# Side-chain replacements in a minibinder against a Pseudoalteromonas DUF4844 protein

The binder covers a largely helical surface of the DUF4844 domain-containing protein from Pseudoalteromonas, where nonpolar side chains and threonines lie between acidic patches. The binder is an 85-residue miniprotein that meets this surface with helices 1, 3 and 4.

Target sequence: MYDPLEDIIDQKLDVSDETVRSLISLSKGDLFSDLPGEIPGEKEMLIEHFQTVIDAIIQGIVANPSKLWVFTIIQTALIEIDGEDTETKEHFGDHIEMIMDVLSIESSDGLLGHYL

Starting binder sequence: MSEEEHPEKLKEMRKLLRELSPKMDEVVEKYVDEPEEVAKKELEELIEEYPELIDFFGPAFGILLLSIGIYRLRKKRKAKAAAKN

Predicted starting complex, target first:
């Protein structure tokens, strides 16, 4: 069974107090604002799913400043998104990229492309 | 920070996640027609069988694992409802 995490090149992340504050700000932001909420409850479920991802990262990132650690958490959530429509995948990917931007991660080394 | 053995520990955690995932699917399948709170309790009990994951990733990861189980449950229910039509 192919696991795309095996292609991730690990990287030590520079995690400061500002980094953690930025992740917290992201988690409290207007998540998925551009996604139509046409089907009741589906957008809310996606927001909650993303929030559990970022909360897990926030809790452990200072102790685990590792790209591979971060993407192990992200992959766990990406499996559930793999079956969604294109618009949902694009918006979820955009928000994962916001996490990557806060952490100064330039590439997912193919992880996002595999699932989204 | 601290993780000189980080890649080997992550490999170990990934093996546990691969083991856990189909067990979540079994719970989802078994409880798809039950109240969500019943399925949630069963998922919590399953996750508690994997304390190494919580020890390594932290308690918030346990909430993420539970969220994954509920996500699968709701999607399974949606697919079941659609197939009825």
């Amino acid at each position: 069974m192919y696991d795309p995490l095996e292609d991730i090149i690990d990287q030590k992340l520079d995690v400061s107090d500002e980094t953690v504050r930025s992740l917290i700000s992201l988690s409290k932001g207007d998540l998925f604002s551009d996604l139509p909420g046409e089907i009741p409850g589906e957008k809310e479920m996606l927001i909650e799913h993303f929030q559990t991802v970022i909360d897990a990262i926030i809790q452990g990132i200072v102790a685990n400043p590792s790209k591979l650690w971060v993407f192990t958490i992200i992959q766990t959530a990406l499996i559930e998104i793999d079956g969604e429509d294109t618009e949902t995948k694009e918006h979820f990917g955009d928000h994962i990229e916001m996490i990557m931007d806060v952490l100064s991660i330039e590439s997912s080394d193919g992880l996002l492309g595999h699932y989204l | 920070m601290s993780e000189e053995e980080h890649p080997e520990k992550l490999k170990e955690m990934r093996k546990l996640l691969r083991e856990l995932s189909p067990k979540m699917d079994e719970v989802v399948e078994k409880y798809v027609d039950e109240p969500e709170e019943v399925a949630k309790k069963e998922l919590e009990e399953l996750i508690e069988e994997y304390p190494e994951l919580i020890d390594f990733f932290g308690p918030a990861f346990g909430i993420l694992l539970l969220s994954i189980g509920i996500y699968r449950l709701r999607k399974k229910r949606k697919a079941k409802a659609a197939a009825k039509n």

All structures and effects on binding described here are computed, not measured. Each design is compared with its parent, the best binder up to that point, and replacements are carried forward only where stated. Target residues are always labelled as such; all others belong to the binder.

## The tryptophan patch and the glutamate edge

The F57Q design is predicted to bind far less strongly than the parent. In helix 3, F57 lies against target W69, T72 and I73. Glutamine touches and hydrogen-bonds to target W69 but gives up the rest of the patch, while H6 and F56 also lose the tryptophan. An amide appears to be a poor substitute for a ring on this largely nonpolar surface.

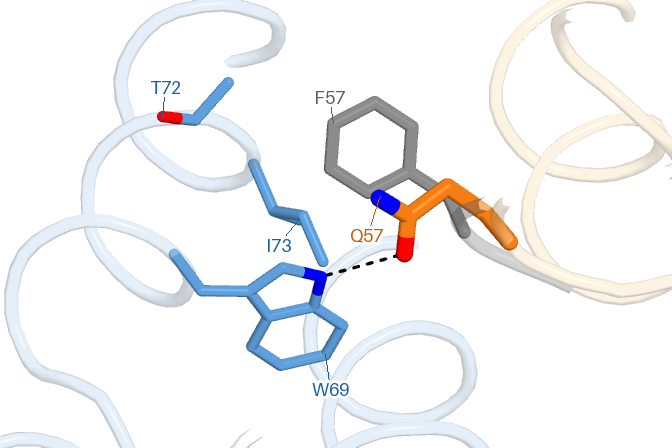
F57Q beside target W69, T72 and I73, with the old side chain in gray, the new one in orange and target residues in blue. Dashes in these pictures mark polar contacts in a single prediction; the text counts only contacts that most of the models share.

For the binder carrying S2A and R72Y, modelled association is disfavored relative to the parent. Loop position 2 makes no lasting target contact with either side chain. In helix 4, tyrosine still rests against target E80 but cannot reproduce the salt bridge made by R72. The lost charge pair is the likelier cause, although the replacements are not tested separately.

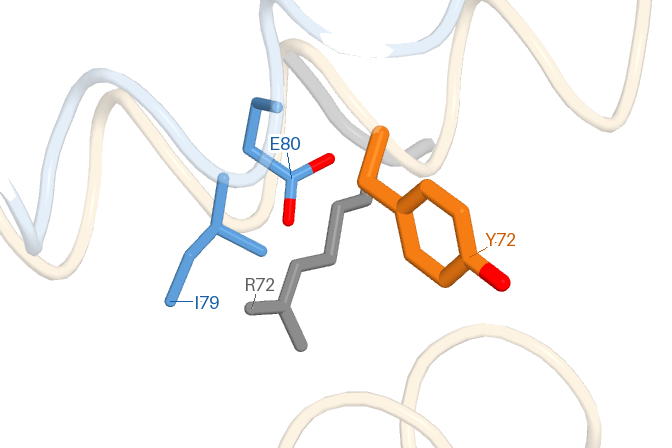
R72Y beside target I79 and E80.

Carrying P22K and Y71F, the binder is essentially unchanged from the parent in predicted binding. Position 22, in helix 1, stays out of the interface. In helix 4, removing the Y71 hydroxyl costs a hydrogen bond to target E84, but the ring keeps target M45, H49 and E80 and also meets target I81 and E84. The hydrogen bond seems dispensable.

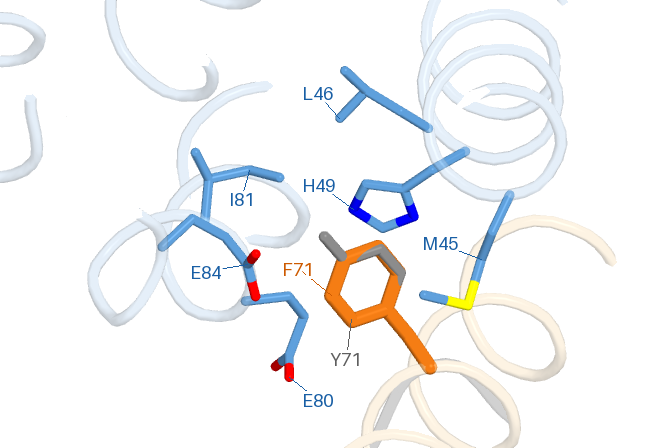
Y71F among target M45, H49, E80, I81 and E84.

The F61V design behaves in the calculation as a binder roughly equivalent to the parent. F61, in helix 4, contacts target I73, whereas valine only grazes target A56. S67 loses its hydrogen bond to target H49, but L17 gains contact with target T76, which may offset the smaller side chain.

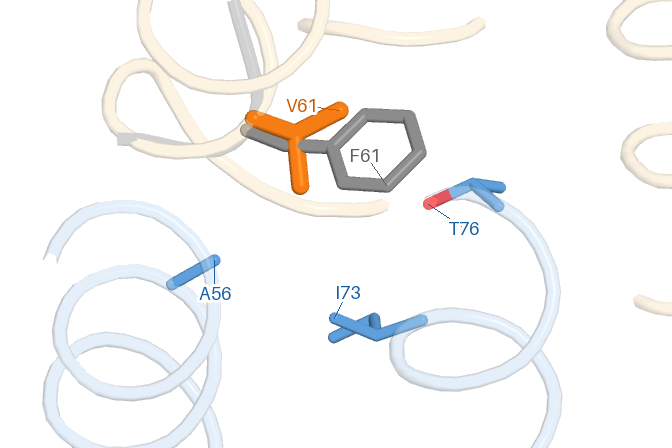
F61V near target A56, I73 and T76.

Against the parent, F57A is predicted to give a poorer binder. Alanine only brushes target W69 and I73 and no longer reaches target T72. M13 and L17 pick up contacts with target T72 and T76, respectively. The missing ring probably explains the loss, and the milder penalty suggests that the patch tolerates a small nonpolar group better than glutamine.

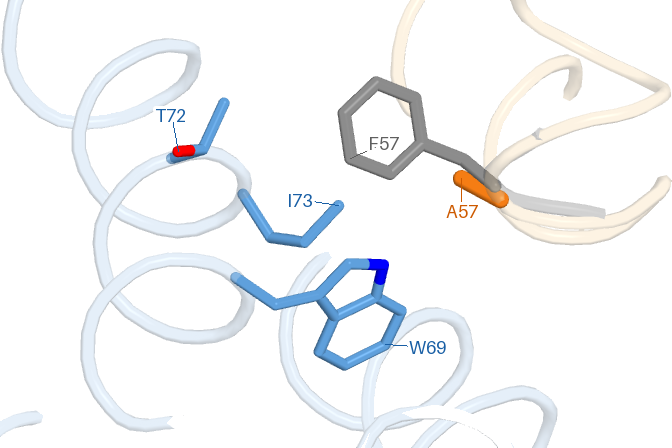
F57A facing target W69, T72 and I73.

## The rim and the surface around target M45

The computed outcome for H6Q with R74A, relative to the parent, is neutral. In helix 1, H6 leans on target W69, while glutamine only skims that residue and target N64 and S66. In helix 4, alanine retains the contact of R74 with target M45, and K75 loses its salt bridge to target E84. Neither replaced side chain appears essential in this parent.

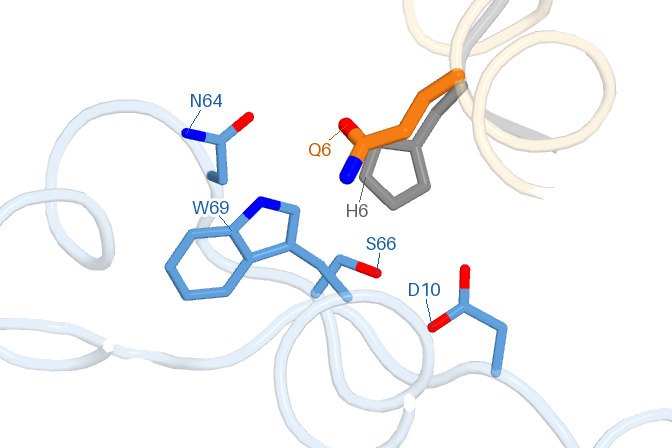
H6Q near target D10, N64, S66 and W69.

The design combining P59N and Y71F is predicted to bind about as strongly as the parent. In helix 4, a glancing contact between P59 and target Q59 becomes a backbone hydrogen bond. F71 keeps target M45 and E80 but here loses target H49, along with the hydrogen bond to target E84. These changes may be minor or may cancel.

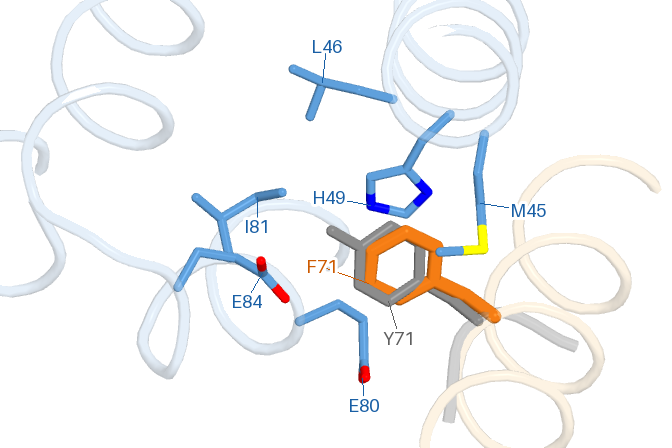
Y71F with target M45, L46, H49, E80, I81 and E84.

With V27I and R74K, expected association is on par with the parent. Position 27, in helix 1, has no persistent contact before or after, and lysine lies against target M45 as arginine does. H6 loses contact with target W69 at no evident cost.

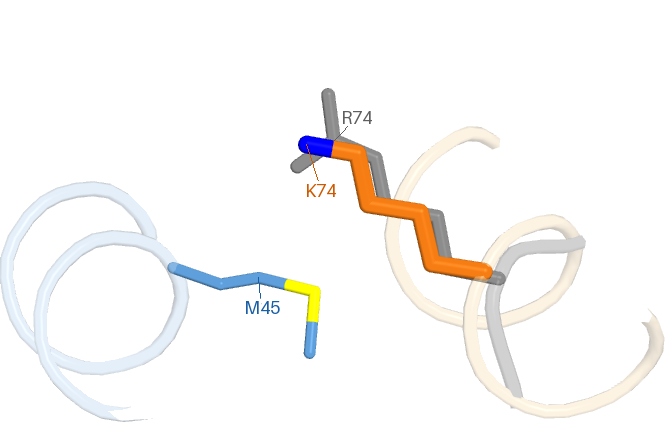
R74K beside target M45.

Carrying R74K alone, the binder is about level with the parent in modelled binding. Lysine preserves the positive charge and the contact with target M45. Since alanine also makes that contact, position 74 appears undemanding.

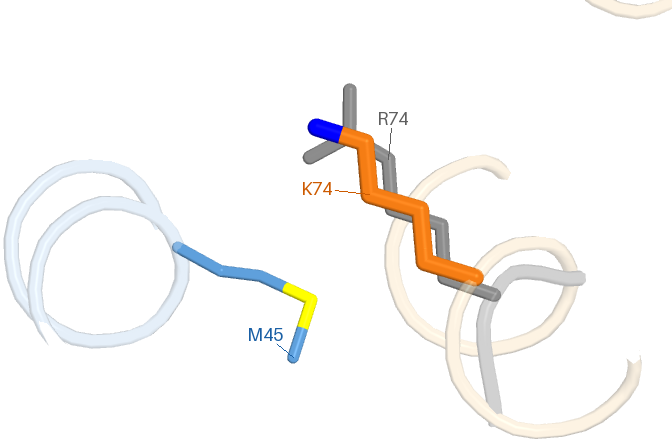
The R74K replacement and target M45.

The Y71M design behaves as an improved binder in the prediction and becomes the parent. Methionine keeps the contacts of tyrosine with target M45 and H49, while giving up target E80 and the hydrogen bond to target E84. K75 gains a salt bridge to target E80, and S67 loses its hydrogen bond to target H49. As the phenylalanine designs show no gain, the benefit plausibly comes from a slimmer, flexible side chain rather than simple removal of the hydroxyl.

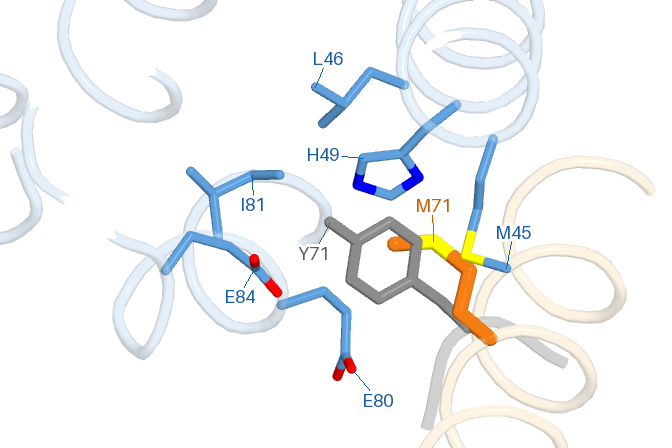
Y71M among target M45, H49, E80 and E84.

## The central helical face and its flanks

The predicted outcome for L10Y with L64Y, compared with the parent, is a large loss. In helix 1, L10 contacts target L68, W69 and T72, of which tyrosine keeps only the leucine. In helix 4, Y64 retains target T52 and V53, reaches target A56 and T76, and hydrogen-bonds to the backbone of target A77. However, F56 loses target W69, F61 loses target T76, and K75 loses its salt bridge to target E80. The bulkier rings may disturb the seating of the helices, though neither can be blamed alone.

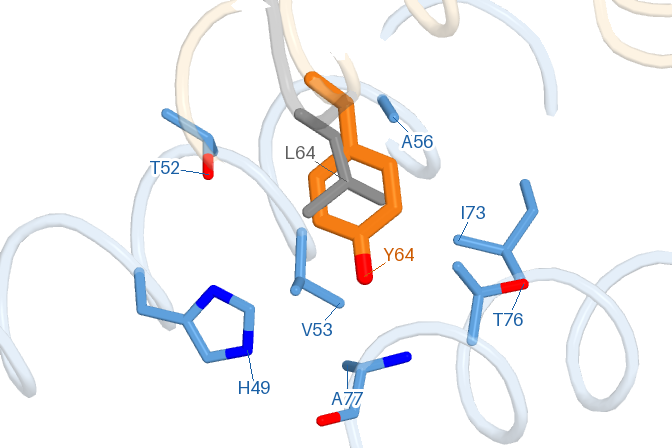
L64Y against target T52, V53, A56, T76 and A77.

Relative to the parent, R14S with F61Y gives a large loss in computed binding. R14, in helix 1, forms salt bridges with target D3 and E6 and rests on target L5; serine offers only hydrogen bonds to target D3 and Q75. Y61 keeps target I73 and T76 and adds a hydrogen bond to the latter, while L64 loses target V53. Removing charge from the acidic flank, placing a hydroxyl in the core, or both could be responsible.

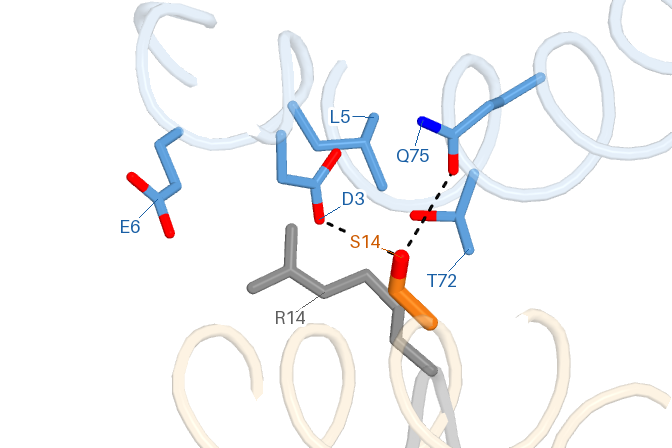
R14S near target D3, L5, E6 and Q75.

The design with F56V and I63M is predicted to bind more strongly than the parent, and both replacements are carried forward. At position 56, in helix 3, packing against target W69 gives way to a backbone hydrogen bond with it. Position 63, in helix 4, only grazes target T52 with either side chain. H6 gains hydrogen bonds to target D10 and S66, while L10 loses target T72. The smaller valine may let this end of the binder settle differently, but its contribution is not isolated.

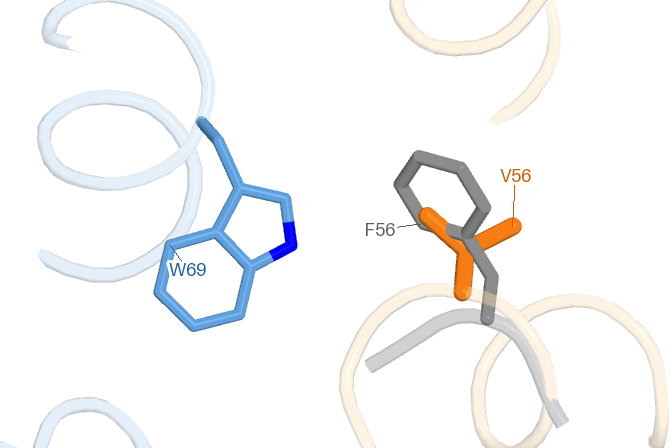
F56V beside target W69.

For the binder carrying F57I and R72N, predicted association is strongly disfavored relative to the parent. The binder cannot be placed reliably on the target, so its new contacts are unknown. The replacements remove the ring that covers target W69, T72 and I73 and the charge that pairs with target E80. Earlier designs suggest that both losses could contribute.

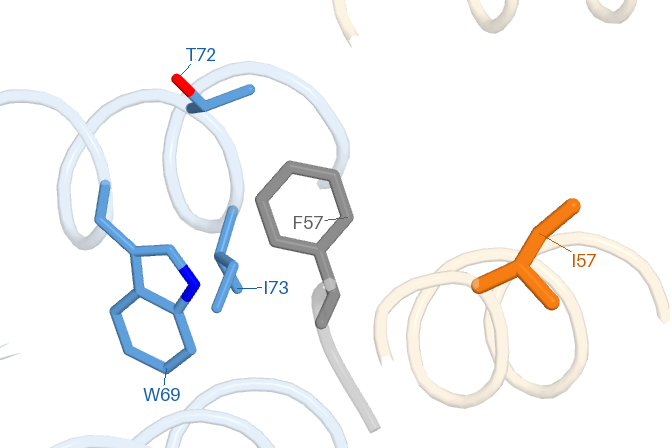
F57I, with the variant superimposed on the parent's pose, beside target W69, T72 and I73.

Carrying P7H and I68A, the binder is improved in predicted binding and replaces the parent. In helix 1, P7 has no stable contact, whereas histidine touches and hydrogen-bonds to target D10. In helix 4, alanine keeps the contact of I68 with target E80 but relinquishes target H49 and T76. L64 now reaches target I73 and A77, and S67 regains its hydrogen bond to target H49. The gain may reflect the new polar contact, a closer fit of helix 4, or both.

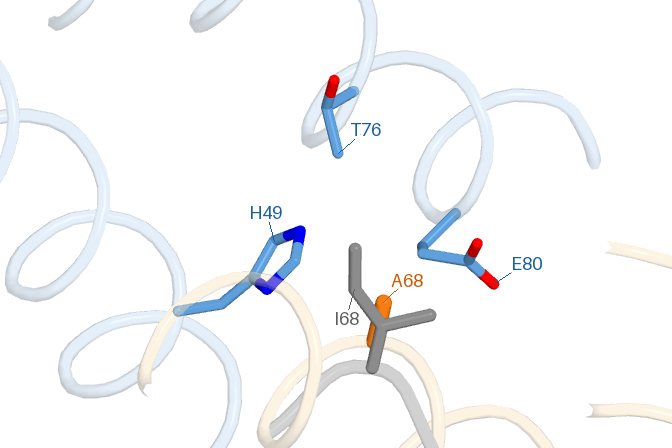
I68A facing target H49, T76 and E80.

The design with A60R and S67Y is modelled as a weaker binder than the parent. Both positions lie in helix 4. Arginine reproduces the contacts of alanine with target D55, A56 and Q59, including the backbone hydrogen bond to the glutamine. Y67 leaves target H49 for target M45, E48 and T52, hydrogen-bonding to the glutamate, and L64 loses target A77. Added bulk at either position may hold the helix away from the surface.

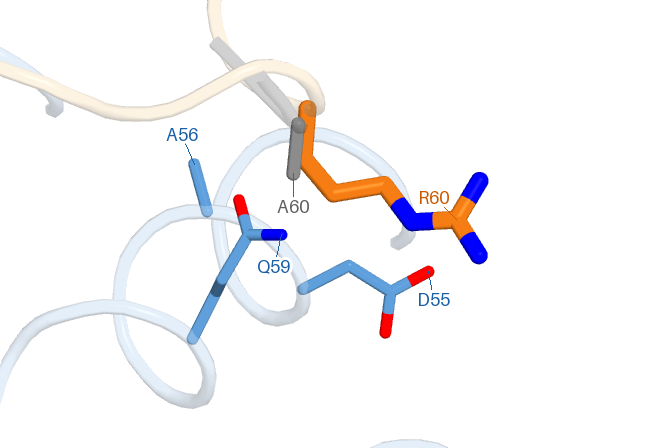
A60R beside target D55, A56 and Q59.

## The interface as a whole

The best design carries P7H, F56V, I63M, I68A and Y71M. It is predicted to bind far better than the starting binder, and its interface is modelled with confidence.

Final binder sequence: MSEEEHHEKLKEMRKLLRELSPKMDEVVEKYVDEPEEVAKKELEELIEEYPELIDVFGPAFGMLLLSAGIMRLRKKRKAKAAAKN

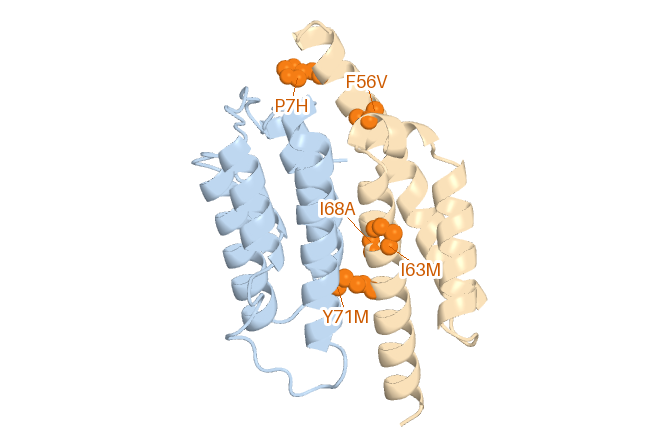
The final complex, with the target in pale blue, the binder in pale orange and side chains that differ from the start as orange spheres.

The predictions favor a nonpolar core, with phenylalanine at position 57 over target W69, T72 and I73, and leucines at positions 10 and 64. Flexible methionine is preferred to an aromatic ring at position 71, beside target M45 and H49. At the acidic flanks, the favored design keeps positive charge: R14 and R18 pair with target D3, R72 with target E80, K75 with target E84, and K78 with target E42. H6 and H7 supply hydrogen bonds to target D10.

Small side chains at positions 60, 67 and 68 and valine at 56 also accompany better predicted binding, although this evidence comes from paired replacements. Position 74 is permissive, and position 61 accepts valine. The predictions argue most directly against replacing F57 and, less directly, against removing the charge of R14 or R72 or introducing tyrosine at positions 10, 61, 64 or 67.